# Editing a minibinder against a GrpB family protein

A lone cysteine sits on a helix in the site addressed here, part of a GrpB family protein from Pseudoalteromonas. The binder is a 75-residue minibinder.

Target sequence: MRKIEVLPYNPSWASQFKNDAALITSILSSNLIAIDHIGSTAVPNLAAKPVIDILLEVNSLDVLDTCNEALQHIGYKAKGENGITGRRYYQKGGDNRSHHIHAFVKGDEQLFKHRVFRDYLIAFPSIANDYAKVKLNAATNCNNNSALYCEMKNDFIAEHLANAVKWANQIKC

Starting binder: SALAALAAFQEEQFPQYVGEEAASDIYSMADLFRQMVASPEFKEAAREFRRENGLSEEEFEALLREVAKQYGVKQ

All structures and binding effects below come from computation, not measurement. Each step edits the running best, initially the starting binder, and is compared with it.

1. Do E21→M, I26→F and M29→F make a better or a worse binder? A far worse one, by prediction. Beforehand, loop residue E21 forms a salt bridge with target R87, I26 in helix 2 rests against target K113, H114 and F117, and M29 in helix 3 lies on target C150, E151 and N154. The variant cannot be placed reliably. Lost charge or aromatic bulk could be responsible, but the edits cannot be separated, and all are dropped.

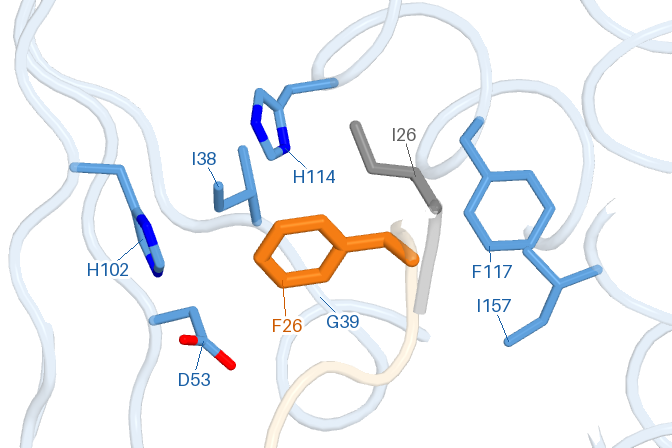
I26→F is shown with the old side chain in gray, the new in orange, and target residues including H102, H114 and F117 in blue. The close-ups each come from a single predicted structure, whose polar contacts are dashed; the text goes by what most predictions agree on, which may be fewer bonds.

2. What is the effect of S28→A on affinity? Predicted affinity falls sharply. Binder S28, in the loop between helices 2 and 3, only grazes target N154, and the alanine variant has no dependable placement. So faint a contact does not explain the loss; perhaps the hydroxyl helps shape the loop. Serine stays.

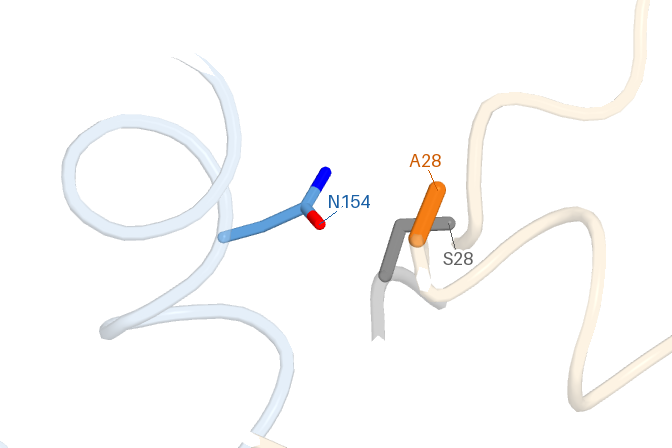
S28→A is shown beside target N154.

3. Suppose M29→K were introduced: what would happen to binding? It is predicted to weaken. Methionine lies against target C150, E151 and N154, with a backbone hydrogen bond to N154. With lysine, the binder's position becomes uncertain. A charged tip may suit the nonpolar surface of C150 poorly, even with acidic E151 nearby. The starting binder remains the running best.

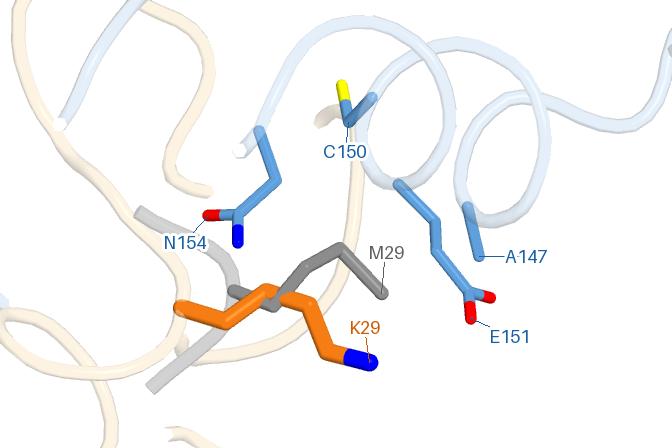
M29→K is shown with target A147, C150, E151 and N154.

4. Does I26→E improve binding, or is it a liability? It is a large predicted liability. Isoleucine offers a branched, oily surface to target K113, H114 and F117, whereas the glutamate variant finds no convincing fit. A carboxylate probably pays too much to shed its water here. The edit is discarded.

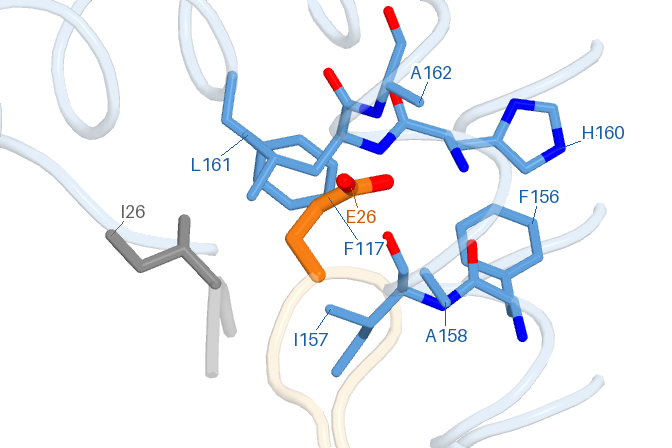
I26→E is shown with the variant laid onto the earlier design's pose, near target F117, I157 and L161.

5. Do Y17→F, A22→P and D25→E cost anything in binding? No, predicted binding improves. Loop residue 17 loses its hydroxyl and its hydrogen bond to the backbone of target N82, and now brushes target S146 and C150. In helix 2, A22 had a backbone hydrogen bond to target Y89 and touched H100; P22 instead nestles against target I38, D53, H102 and H114. Binder E25 keeps contact with target F117 and the hydrogen bond to Y131. It gives up aspartate's links to target S40 and K153, but escapes the like charge of D53. The binder shifts, moving its F14 from target A147 to N82 and G83. Better packing and less repulsion may both help, though no edit is isolated. All three carry forward.

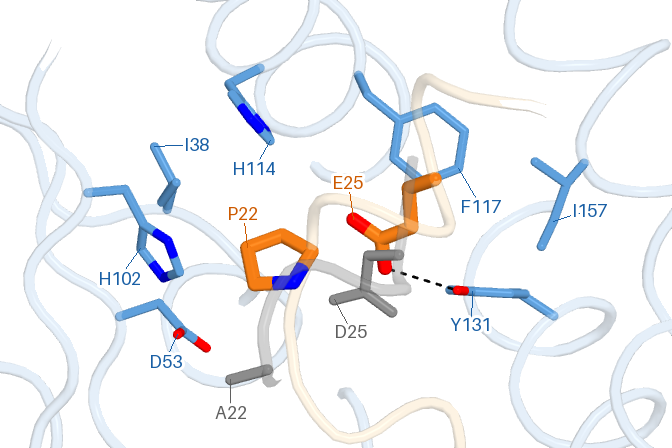
D25→E and A22→P are shown with target I38, D53, H102, F117 and Y131.

6. Does E21→D make a better or a worse binder? A better one, as modelled. This loop residue keeps its salt bridge with target R87 and no longer leans on target H102, while binder E20 stops packing against target R2. No new contact explains the gain, although a shorter acid may hold the same charge pair with less flexibility to lose. D21 joins the running best.

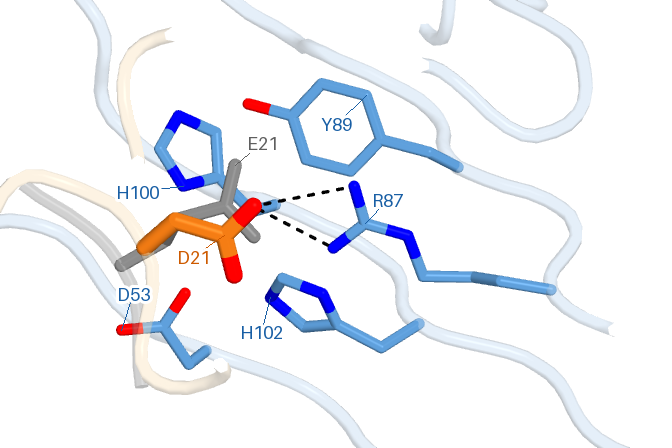
E21→D is shown with target D53, R87, Y89 and H102.

7. How do Q13→L, E20→L and S39→A affect affinity? Computed affinity drops steeply. Binder E20, in a loop, forms salt bridges with target R2 and K49; leucine cannot, and settles against target S146. Binder positions 13, in helix 1, and 39, in a loop, lose faint contacts with target N82 and G83 respectively. The binder shifts, pulling its F14 off those same residues and its P22 off target H102. Losing the acid is a plausible but unproven cause. None of the edits is kept.

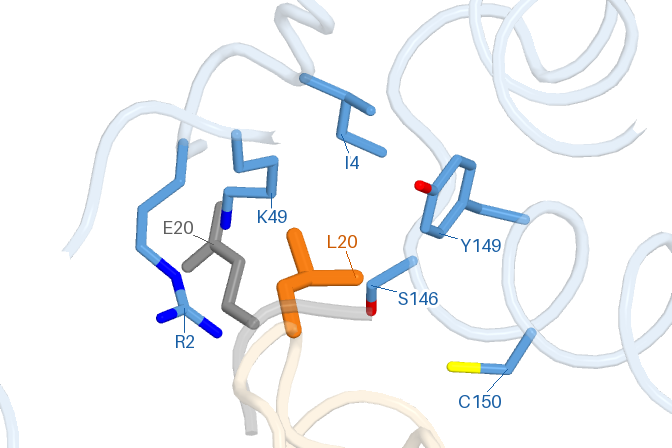
E20→L is shown with target R2, K49 and S146.

8. Suppose Q10→L were introduced: what would binding do? It is predicted to stay about the same. Neither side chain at this helix 1 position makes lasting contact with the target, which probably explains why swapping polar for oily matters so little. The running best keeps Q10.

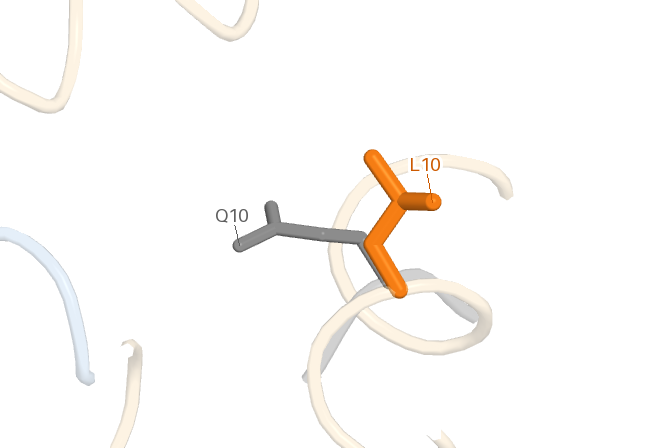
Q10→L is shown, with no target residue close enough to draw.

9. Do P15→V, E25→S and E41→R improve binding, or are they a liability? Together they are a severe predicted liability. Binder S25 still touches target F117 and Y131 but lacks the hydrogen bond to Y131. In helix 4, E41 had hydrogen bonded to the backbone of target E81 and N82; the oppositely charged arginine holds no steady contact. Loop residue 15 trades light contact with target N82 and Y89 for a backbone hydrogen bond to S146. As the binder shifts, its F14 leaves target N82 and G83, and its E20 loses the salt bridge to target R2. Any of these losses could contribute, and the edits are dropped.

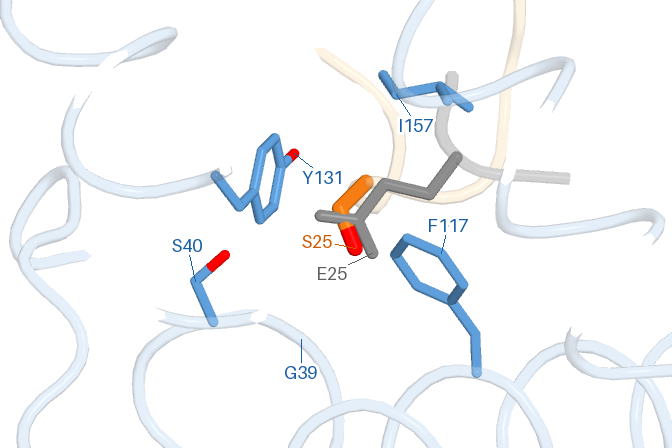
E25→S is shown with target S40, F117 and Y131.

10. Does E25→L cost anything in binding? Yes, a great deal of predicted binding is lost. Leucine sits against target F117 and Y131 as glutamate does, but cannot accept a hydrogen bond from the tyrosine hydroxyl. Because this edit comes alone, it suggests that covering the aromatic rings is not enough and that the acidic tip matters. E25 stays.

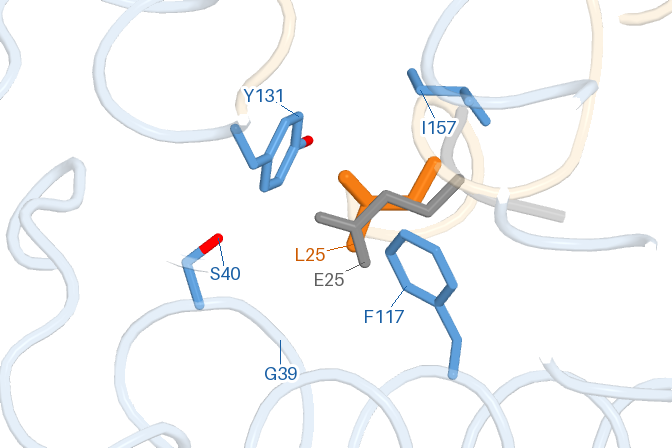
E25→L is shown with target F117, Y131 and I157.

11. Do Q13→R and M29→P make a better or a worse binder? The prediction is a much worse one. In the running best, Q13 skims target N82 and M29 rests on target C150. The variant has no trustworthy placement, so contacts cannot show whether the added charge in helix 1 or the constrained backbone in helix 3 is responsible. The pair is set aside.

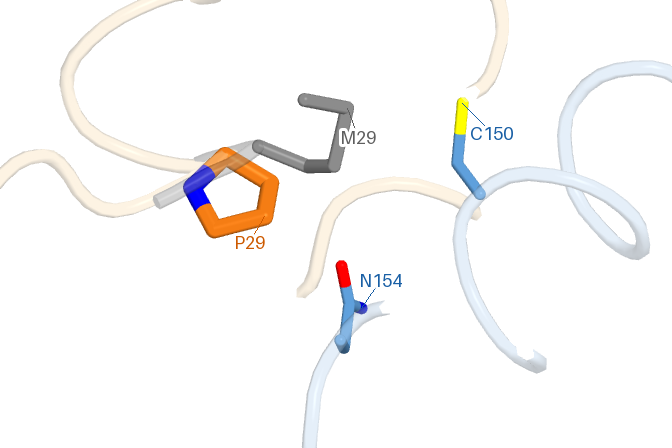
M29→P is shown with the variant laid onto the earlier design's pose, beside target C150 and N154.

12. What do E20→D and M29→P do to affinity? Predicted affinity increases. Binder residue 20 exchanges salt bridges with target R2 and K49 for one with K135, plus a hydrogen bond to the K49 backbone. Binder P29 fits against target C150 and N154, and binder Y71 gains a hydrogen bond to the backbone of target A147. Proline is thus acceptable here: either Q13→R drove the loss in step 11, or proline depends on having D20 alongside it. Neither edit earns sole credit, and both carry forward.

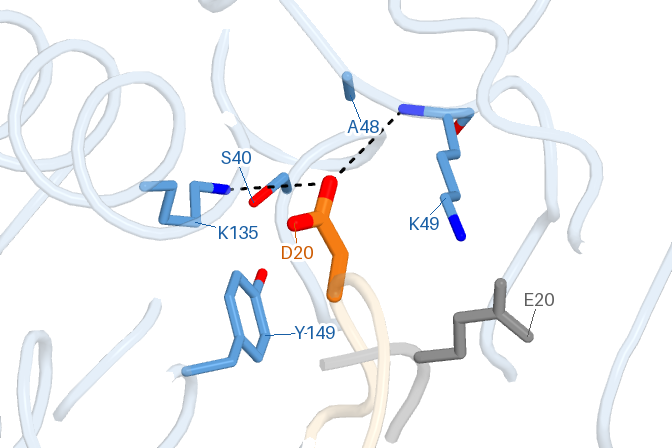
E20→D is shown with the old binder laid onto the new pose, near target K49, K135 and Y149.

13. Suppose E11→P, P40→E and Q70→W were introduced: what would happen? Binding is expected to weaken. Binder E11 hydrogen bonds to target S146, whereas proline merely grazes it and may disturb helix 1. Position 40, in helix 4, loses a slight contact with target E81, and W70, in helix 5, hardly meets target A147 despite its size. Binder S24 gains a hydrogen bond to target K153, but binder Y71 loses its bond to A147. The lost bonds may outweigh that gain. The running best is unchanged.

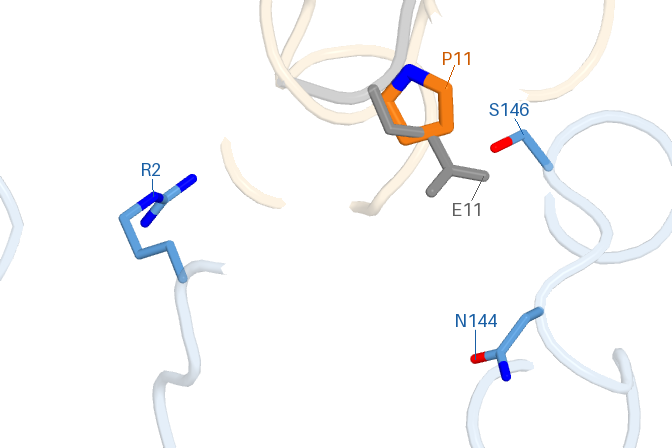
E11→P is shown with target R2, N144 and S146.

14. Do E11→Y, G19→P and Q70→E help binding, or are they a liability? They are a major liability in the prediction. Binder Y11 loses hold of target S146. The backbone of loop residue G19 had hydrogen bonded to target Y149 and K153; proline, more rigid and lacking an amide hydrogen, lies against target C150 instead. Position 70 remains marginal. Binder F14 also leaves target G83, and binder Q35 loses a hydrogen bond to target T85. A distorted loop and the lost S146 bond are both possible causes. No edit is retained.

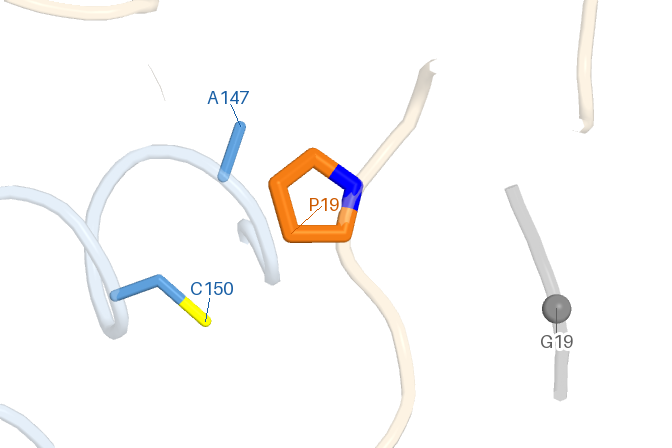
G19→P is shown with the old binder laid onto the new pose, beside target A147 and C150.

15. Do Q16→W, F17→N and E25→M cost anything in binding? Yes, the predicted cost is large. In the running best, loop residue Q16 hydrogen bonds to the backbone of target N82, F17 lightly meets target S146, Y149 and C150, and E25 bonds to target Y131. The variant cannot be positioned with confidence. Removing the acid at 25 echoes step 10, although the loop edits may also contribute. All three are dropped.

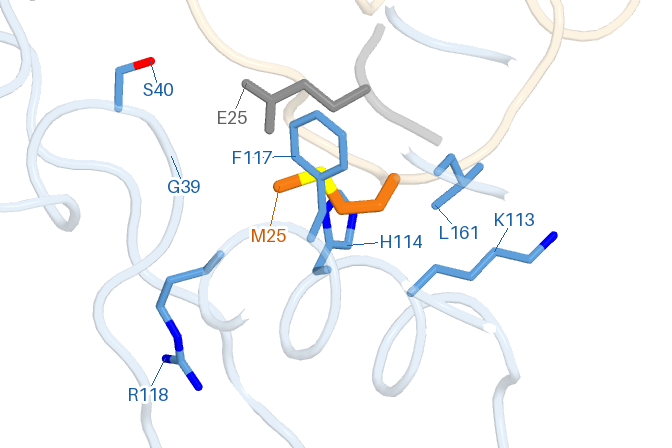
E25→M is shown with the variant laid onto the earlier design's pose, near target K113, H114 and F117.

The overall best is the design from step 12, predicted to bind far better than the start. It carries Y17→F, E20→D, E21→D, A22→P, D25→E and M29→P.

Final binder: SALAALAAFQEEQFPQFVGDDPASEIYSPADLFRQMVASPEFKEAAREFRRENGLSEEEFEALLREVAKQYGVKQ

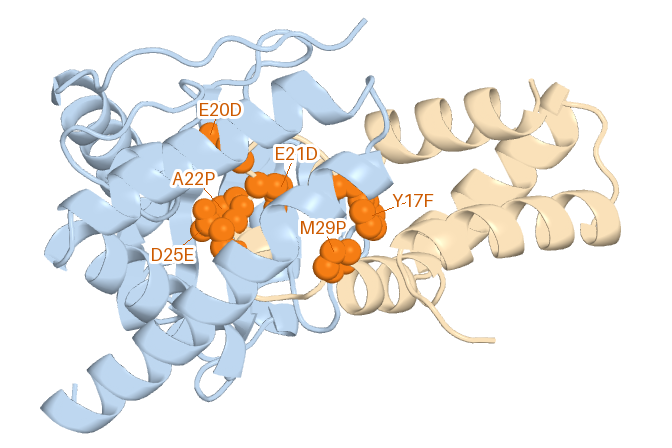
The whole final complex is shown with the target in pale blue, the binder in pale orange, and side chains that differ from the start as orange spheres.

For this target, the predictions favor well-placed acids beside compact nonpolar side chains. Binder position 25 needs an acid that lies along target F117 and hydrogen bonds to Y131. Aspartate is preferred to glutamate at 21, near target R87, and aspartate at 20 pairs with target K135. Isoleucine suits 26, against target K113 and H114. Prolines fit at 22, by target I38 and H102, and at 29, by target C150 and N154, though neither is tested alone.

Around this core, the favored design keeps S28 and G19, with E11 bonded to target S146 and with F14, Q16 and E41 holding the target loop around N82. The clearest things to avoid are leucine at 25, glutamate at 26, alanine at 28 and lysine at 29, each of which weakens predicted binding by itself.